Engineer: A lone tryptophan marks the site on this tRNA-binding protein, a patch of strands, loops and a short helical stretch facing a 67-residue minibinder.

The target is: MDGPAEQSHAAGKDDRGDDAARKGGPGERSHSAPTSGHPRSEPTSSHPLQYPDFEKVDMRVGVVTDAREFPEARRPAYQLWIDFGSLGVKRASAQITRHYQPAELIGRRVIAVVNFPPKQIGPFRSEVLVLGAYDEAGEVILLHPDKPVAPGSKIG

The starting binder is: NLEEELEELSERIRNMEETLRRMARRLREMRASGAGGEDEEEYEEQYEPFQRNIRRLMRKYRALRSQ

Co-folded model of the target and the binder:
Amino acid sequence: MDGPAEQSHAAGKDDRGDDAARKGGPGERSHSAPTSGHPRSEPTSSHPLQYPDFEKVDMRVGVVTDAREFPEARRPAYQLWIDFGSLGVKRASAQITRHYQPAELIGRRVIAVVNFPPKQIGPFRSEVLVLGAYDEAGEVILLHPDKPVAPGSKIG
Amino acid sequence: NLEEELEELSERIRNMEETLRRMARRLREMRASGAGGEDEEEYEEQYEPFQRNIRRLMRKYRALRSQ
């Protein structure tokens, strides 16, 4: 008997975003000059971002101090322990097994969101979300600062 | 190239050593204040694996340098 487990998110395409606003070819839309109070030239989509929204996401530099296989995870992932300086060591589950081996992660700097509620994944309590870019196959390439900064440094 | 790999390993070792020093300081502070509990236990459990990881990186560095 198998319940209808919705995988985390219904990825249905019910977004009624303003597709009409995207008619053009590559031409840019000229827009209001930057007069007082006006956004820059581009109209916003259905989800305009404002600076306080960005500030809600607390992103920090961390140093990976341990990385282990995570066989209990439903998708291939590693368990990570990451030092964020004065914020302490926090745990993450990260789906980065395509491009990384655990040993090469130890001591590397990473970037993570640190203010999500903890999430239990099997026996492991994941506390942060490690950030990366997706390559063309949809696999993660990790982000890091290009010069040294202390663990716990804020991303802005 | 070999110099870049050695420099990367050196940086990773430094990062780990700084973390371990911070953990050791926190443990001493917790023990001195008598406010142990769950936080102290967690730090104690993490300390030995972190030392092991530093030793592994050091061995890799030495092996690579001797090539």
């Amino acid at each position: 008997m198998d319940g209808p487990a919705e995988q985390s998110h219904a990825a249905g395409k019910d977004d009624r975003g303003d597709d009409a606003a995207r008619k053009g070819g590559p031409g840019e839309r000229s827009h209001s000059a930057p007069t007082s109070g006006h956004p820059r030239s581009e109209p916003t989509s259905s989800h305009p971002l404002q600076y306080p929204d960005f500030e809600k996401v607390d992103m920090r530099v961390g140093v990976v101090t341990d990385a282990r296989e995570f066989p209990e995870a439903r998708r291939p992932a590693y368990q990570l322990w990451i030092d964020f300086g004065s914020l302490g060591v926090k745990r993450a589950s990260a789906q980065i097994t395509r491009h990384y081996q655990p040993a090469e992660l130890i001591g590397r700097r990473v970037i993570a969101v640190v203010n999500f509620p903890p999430k239990q994944i099997g026996p492991f309590r994941s506390e942060v979300l490690v950030l990366g870019a997706y390559d063309e196959a949809g696999e993660v390439i990790l982000l890091h600062p290009d010069k040294p900064v202390a663990p716990g440094s804020k991303i802005g | 190239n070999l110099e870049e790999e050695l420099e990367e390993l050196s940086e990773r070792i430094r990062n780990m050593e700084e973390t371990l020093r911070r953990m050791a300081r926190r443990l001493r502070e917790m023990r001195a204040s008598g406010a142990g509990g769950e936080d102290e236990e967690e730090y104690e459990e993490q300390y030995e694996p972190f030392q092991r990881n530093i030793r592994r990186l050091m061995r890799k560095y030495r092996a690579l340098r001797s090539q």

Analyst: That tryptophan is the target's W81, beside the binder's second helix. All structures and binding effects here are computed predictions, not laboratory measurements. Each variant carries an edit to the binder and is compared with the reference, the best design so far.

Engineer: N15, on helix 1, touches target V63 and hydrogen-bonds to the G107 backbone. With N15T, which way would binding move?

Analyst: Sharply downward, the prediction says. Threonine keeps V63 but bonds to target R109 instead of G107, and binder E8 loses its salt bridge to target R108. Asparagine's longer amide probably suits that backbone better.

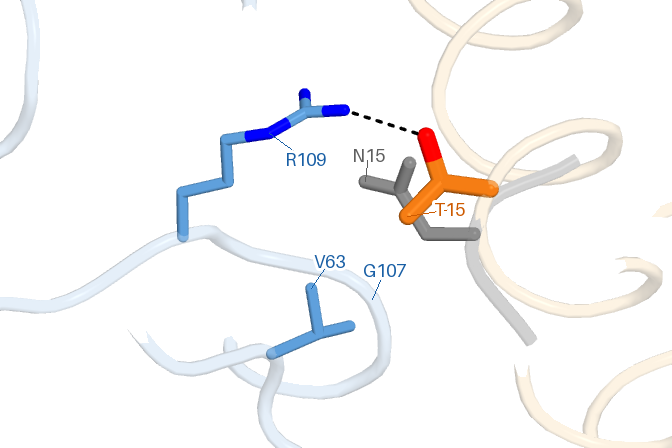
N15T is shown with the old side chain gray, the new one orange, and target V63, G107 and R109 blue. Only one of the repeated predictions is pictured each time, with dashes for its possible hydrogen bonds; the text goes by what most predictions agree on, which may be fewer bonds.

Engineer: L57, on helix 2, rests against target I106. What does L57F do to complex formation?

Analyst: It is predicted to be strongly disfavoured. The variant cannot be placed reliably, so contacts offer no explanation, though the ring may be too bulky.

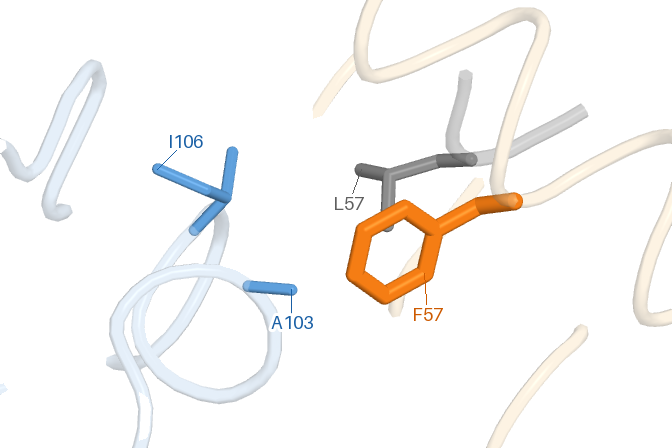
L57F appears with target A103 and I106.

Engineer: T19, on helix 1, touches and hydrogen-bonds to target D83. How does T19A affect the favourability of binding?

Analyst: Predicted favourability goes up greatly, and this becomes the reference. Alanine still touches D83 without the hydrogen bond, and binder Y43 gains a bond to the backbone of target V89. A smaller side chain may let the helix settle more comfortably.

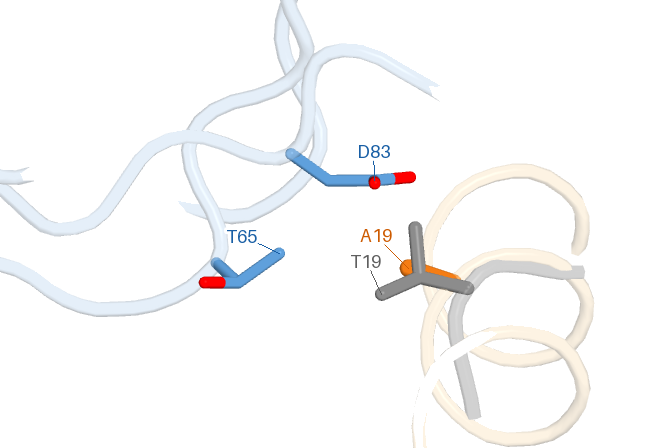
T19A is drawn with target T65 and D83.

Engineer: E42, on helix 2, forms a salt bridge with target R91 but lies near the like-charged E127. Does E42Q disrupt association?

Analyst: No, modelled association is about the same, so the reference stays. Glutamine touches R91 and bonds to the target's V89 backbone. That, with less repulsion, may offset the lost bridge.

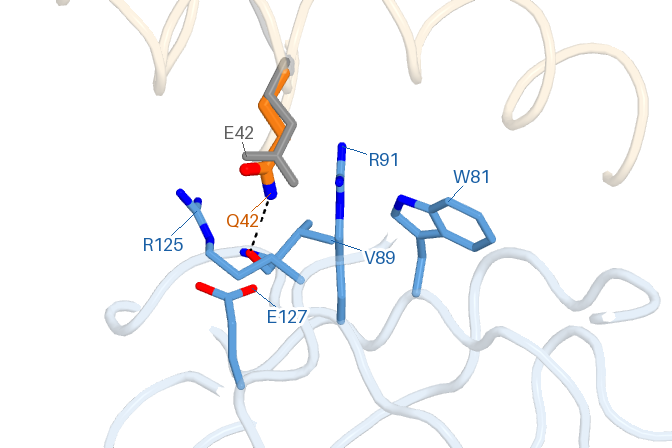
E42Q is shown among target W81, V89, R91, R125 and E127.

Engineer: M16, on helix 1, lies against target T65, I106 and G107. Would I regret ordering M16L?

Analyst: Probably; predicted binding gets worse. Leucine meets the same residues, but binder Y43 loses its bond to target V89. Flexible methionine may fit this surface better than a branched chain.

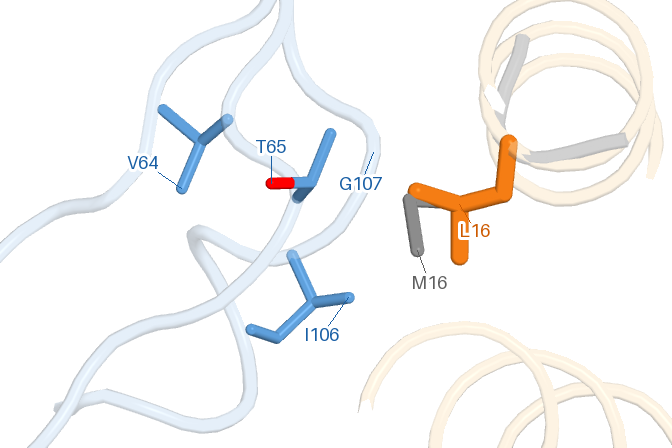
M16L appears with target V64, T65, I106 and G107.

Engineer: E8, on helix 1, pairs with target R108. If the reference acquires E8D, where does binding go?

Analyst: Probably nowhere; it is predicted to stay about flat, and E8 remains. The shorter aspartate holds no lasting target contact, which suggests this salt bridge adds little.

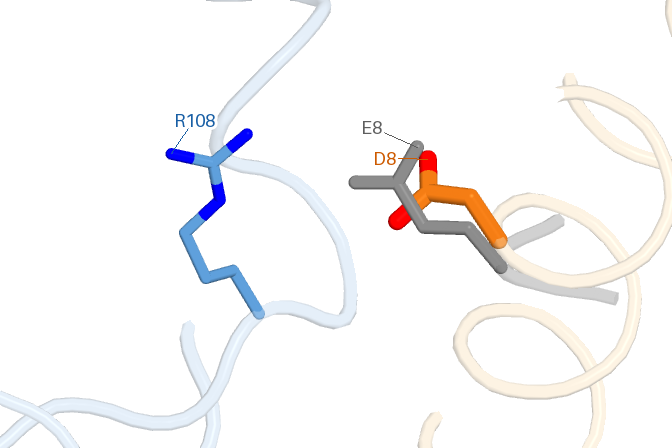
E8D is drawn with target R108.

Engineer: R12, on helix 1, hydrogen-bonds to the target backbone at A103, E104 and I106. It also touches E104, G107 and the like-charged R108. What is the forecast for complex formation with R12P?

Analyst: It is predicted to be disfavoured. Proline touches only G107. Binder N15 gains contact there too, while binder E8 loses its bridge. The missing backbone bonds are a likely cause, and proline can also distort a helix.

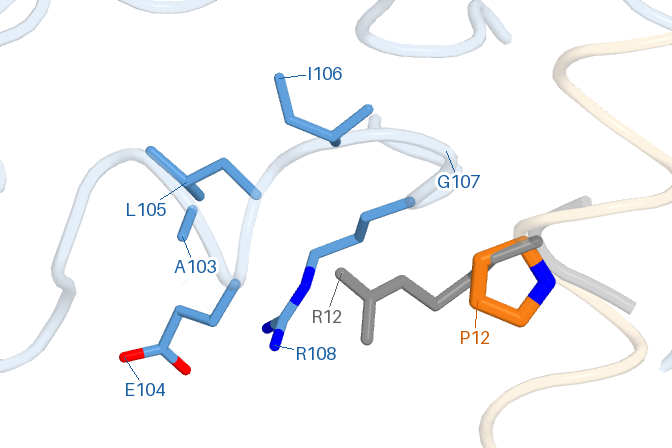
R12P is shown with target A103 through R108.

Engineer: E11, on helix 1, makes a salt bridge with target R109. How does binding favourability respond to E11K?

Analyst: It goes down in the prediction. Lysine finds no stable partner, presumably because it puts a positive charge where the target's arginine prefers a negative one.

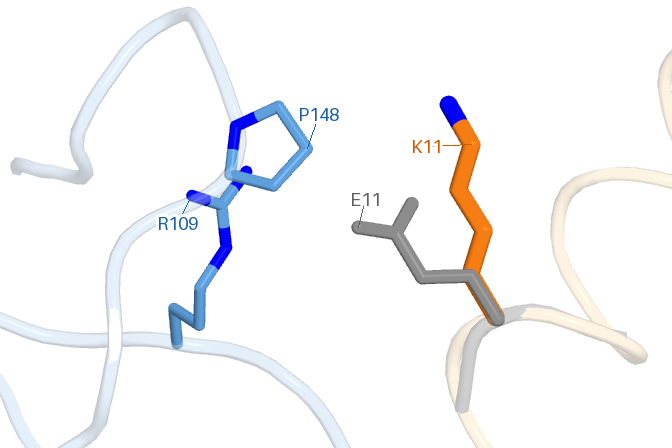
E11K appears with target R109 and P148.

Engineer: R55, on helix 2, has no persistent contact with the target. Does R55D disrupt association?

Analyst: No, computed association is essentially unaffected, and the edit is not kept. Aspartate also stays clear of the target, which probably explains why reversing this charge matters so little.

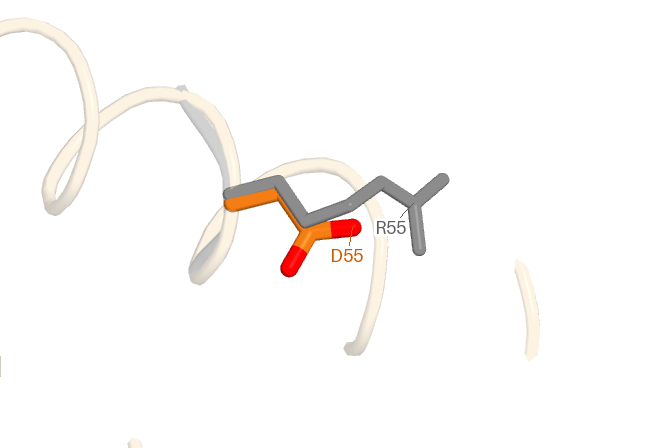
R55D is shown with no target residue near enough to draw.

Engineer: R22, on helix 1, forms a salt bridge with target D83 and leans on G85 and P151. Is R22V an order I'd regret?

Analyst: Probably; binding is expected to get much worse. Valine only grazes G85, and binder Y43 loses its bond to target V89. The position seems to need arginine's reach and charge to engage D83.

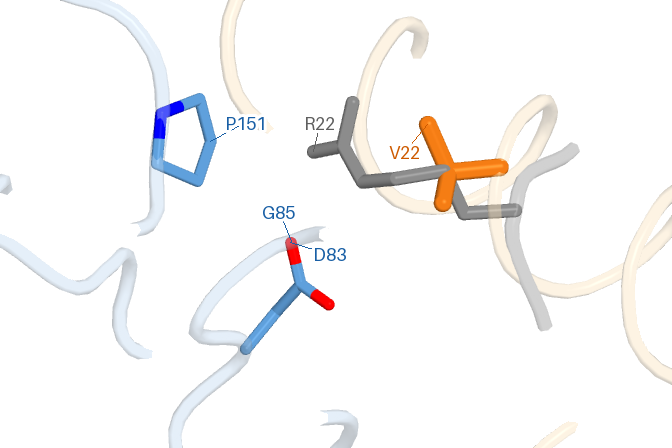
R22V is drawn with target D83, G85 and P151.

Engineer: F50, on helix 2, sits against target T65. Suppose the reference takes F50A: which way does binding move?

Analyst: Upward, by the prediction, so the reference now carries T19A and F50A. Alanine just brushes T65, but binder M23 now meets that residue, and binder E45 forms a salt bridge with target R91. Binder Q46 shifts from target W81 to V89, while binder Y43 loses its backbone bond. Removing the ring may let its neighbours seat better.

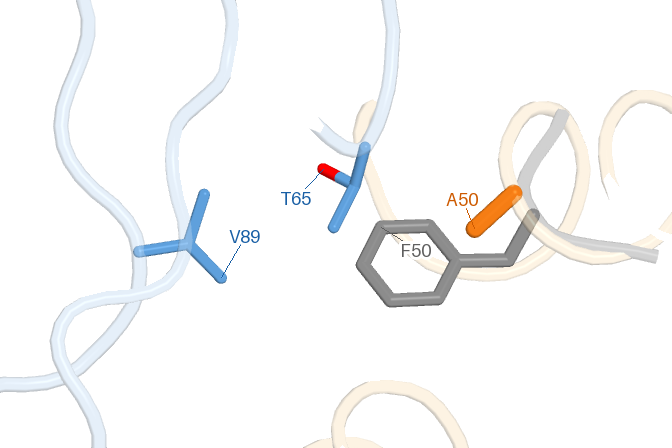
F50A appears with target T65 and V89.

Engineer: R12 still bonds to the target backbone at A103, E104 and I106. How would complex formation fare with R12F?

Analyst: It is predicted to be disfavoured. The ring lies against target G107 and R108 but cannot make those bonds, the likely cost. Elsewhere, binder R26 gains a bond to the target's S86 backbone and binder Q46 returns to W81. Binder E8 and E45 lose their bridges, and binder P49 leaves target D66.

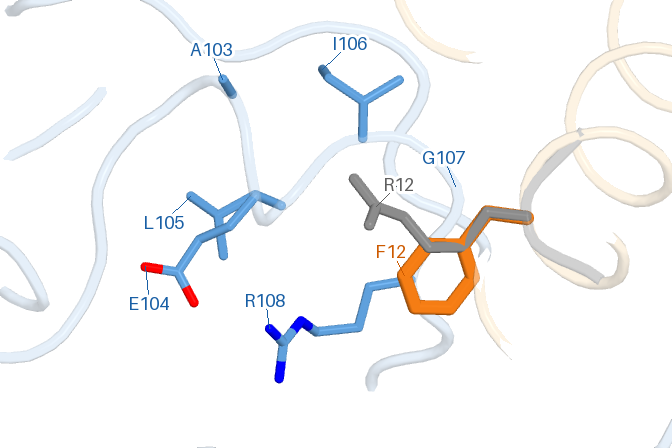
R12F is shown alongside target A103 through R108.

Engineer: A19 touches target D83. What does A19G do to the thermodynamic favourability of binding?

Analyst: It drops steeply in the prediction. No dependable bound arrangement emerges, so any reason is tentative: glycine removes the contacting methyl group and tends to loosen helices.

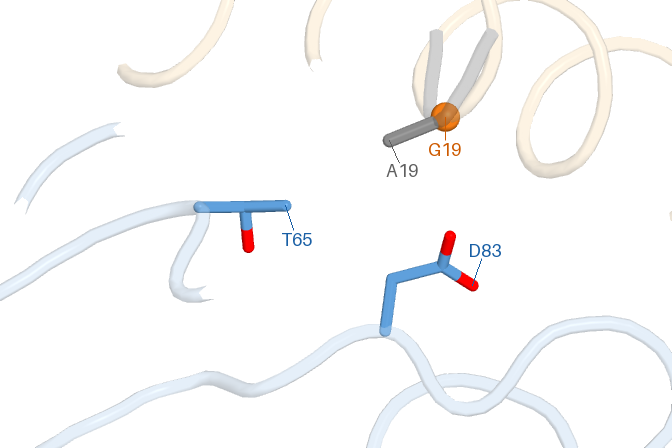
A19G is overlaid on the earlier design's pose, with target T65 and D83.

Engineer: R12K keeps the positive charge where arginine bonds to the backbone of target A103, E104 and I106. Does it disrupt association?

Analyst: Yes, modelled association is severely disrupted. Lysine keeps only the E104 bond and contact with target G107. Binder E8 loses its bridge and binder P49 its contact with target D66. Charge alone apparently cannot replace arginine's broad, hydrogen-donating guanidinium group.

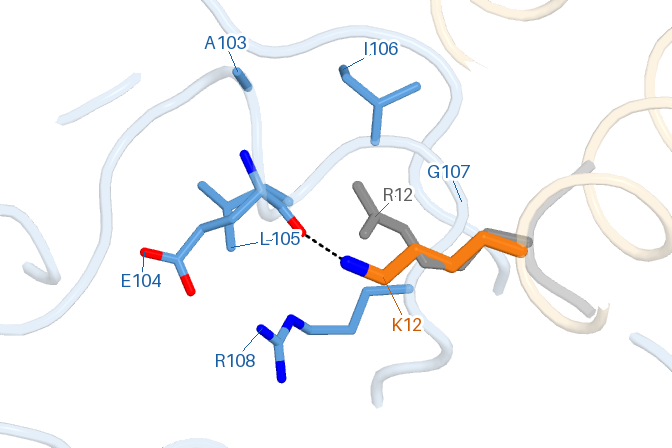
R12K is drawn with target A103 through R108.

Engineer: M16 still touches target T65, I106 and G107. With F50A now in place, would I regret ordering M16L?

Analyst: Probably; predicted binding is again worse. Leucine keeps those contacts, but binder L57 loses target I106, and binder R12 is no longer close to the charge of target R108. A decline in both backgrounds suggests that methionine's shape matters.

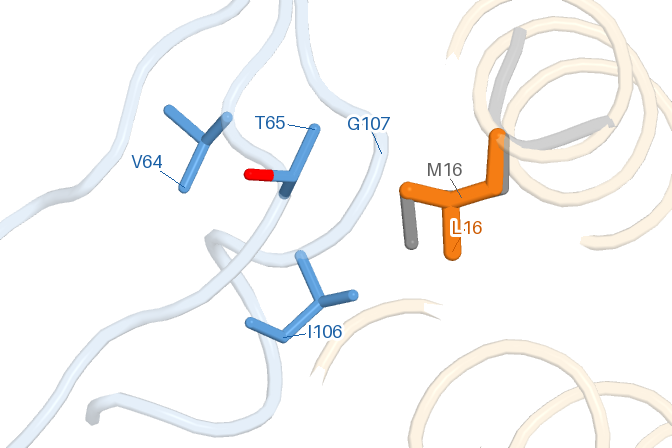
M16L is shown beside target V64, T65, I106 and G107.

Engineer: Besides its backbone bonds, R12 lies along target E104, G107 and R108. Where would R12M take binding?

Analyst: Far downward, according to the prediction. The variant's placement is too uncertain to read contacts from. Methionine is long and flexible, but its lack of side-chain hydrogen-bond donors is a plausible cause.

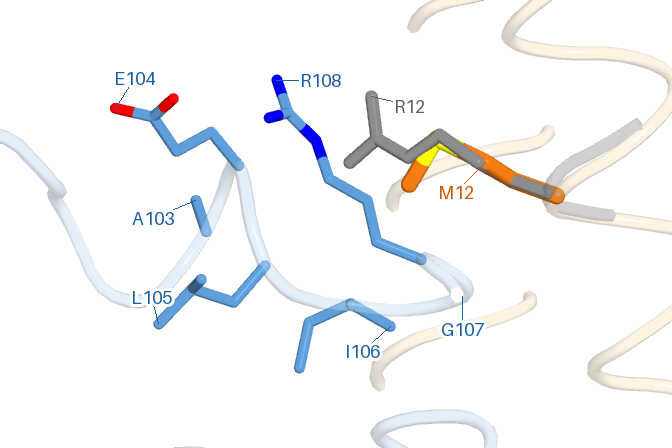
R12M is overlaid on the earlier design's pose, with target A103 through R108.

Engineer: R12Q puts an amide where arginine bonds to target A103, E104 and I106. What happens to complex formation?

Analyst: It is predicted to be strongly disfavoured. Glutamine keeps the E104 and I106 bonds and touches target G107, but loses A103 and R108. Binder N15 and Q46 gain contact with target G107 and W81 respectively, and binder E42 replaces E45 at target R91. Partly imitating arginine seems insufficient, though the contacts do not explain why proline and phenylalanine cost less.

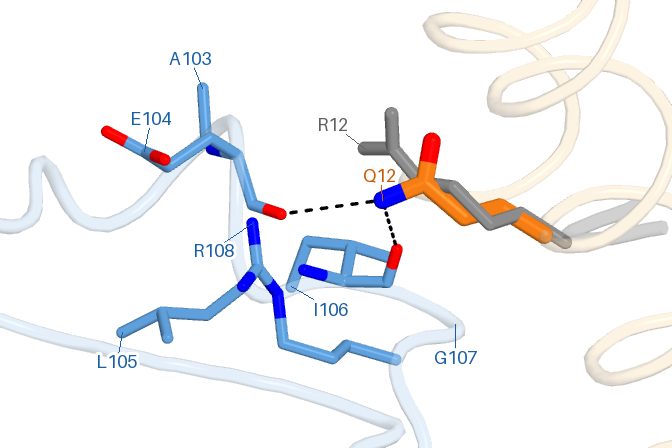
R12Q appears with target A103 through R108.

Engineer: The methyl group of A19 rests on target D83. How is binding favourability affected by A19E?

Analyst: Computed favourability falls a long way, and there is no trustworthy bound structure to inspect. A larger, negative side chain would probably crowd and repel D83.

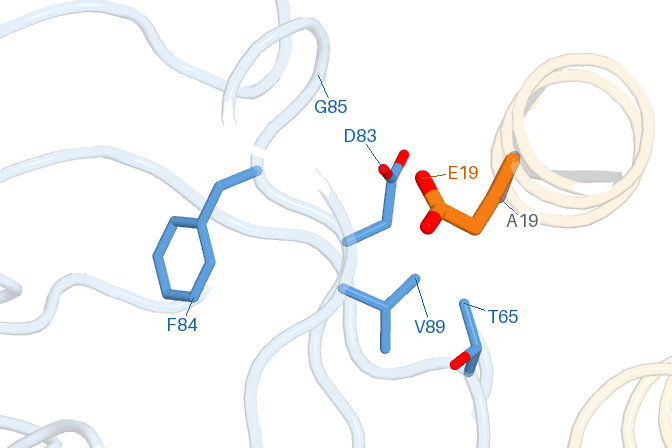
A19E is overlaid on the earlier design's pose, with target T65, D83, F84, G85 and V89.

Engineer: Which design comes out best overall?

Analyst: The one carrying T19A and F50A. It is predicted to bind far better than the start, with a confidently modelled interface.

Its sequence is: NLEEELEELSERIRNMEEALRRMARRLREMRASGAGGEDEEEYEEQYEPAQRNIRRLMRKYRALRSQ

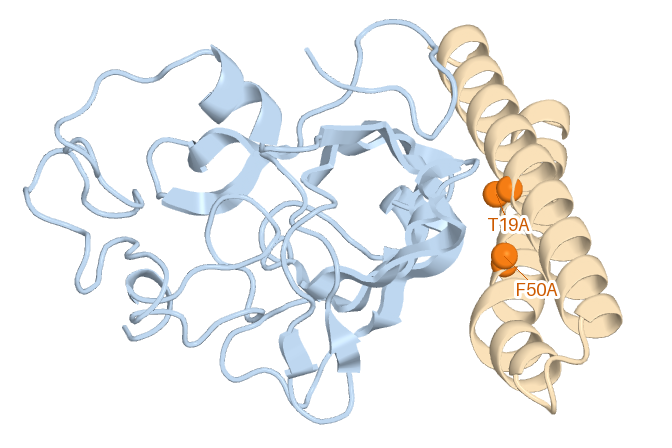
The final complex shows the target in pale blue and the binder in pale orange, with side chains that differ from the start as orange spheres.

Engineer: So what does this target want from a binder?

Analyst: On helix 1, the predictions favour arginine at 12 and asparagine at 15 to bond with the target backbone from A103 to G107, and methionine at 16 against target T65 and I106. They favour complementary charges too: glutamate at 11 for target R109, and arginine at 22 for target D83. At 19, alanine appears to offer contact without crowding.

On helix 2, they favour alanine over phenylalanine at 50, and leucine at 57 against target I106. Binder M23, E45, Q46, P49 and N53 also line the interface, though no variant tests them individually. Positions 8, 42 and 55 tolerate the edits tried.

The predictions argue against replacing R12, putting the tested branched side chains at 15, 16 or 22, reversing the charge at 11, using glycine or glutamate at 19, or placing phenylalanine at 57.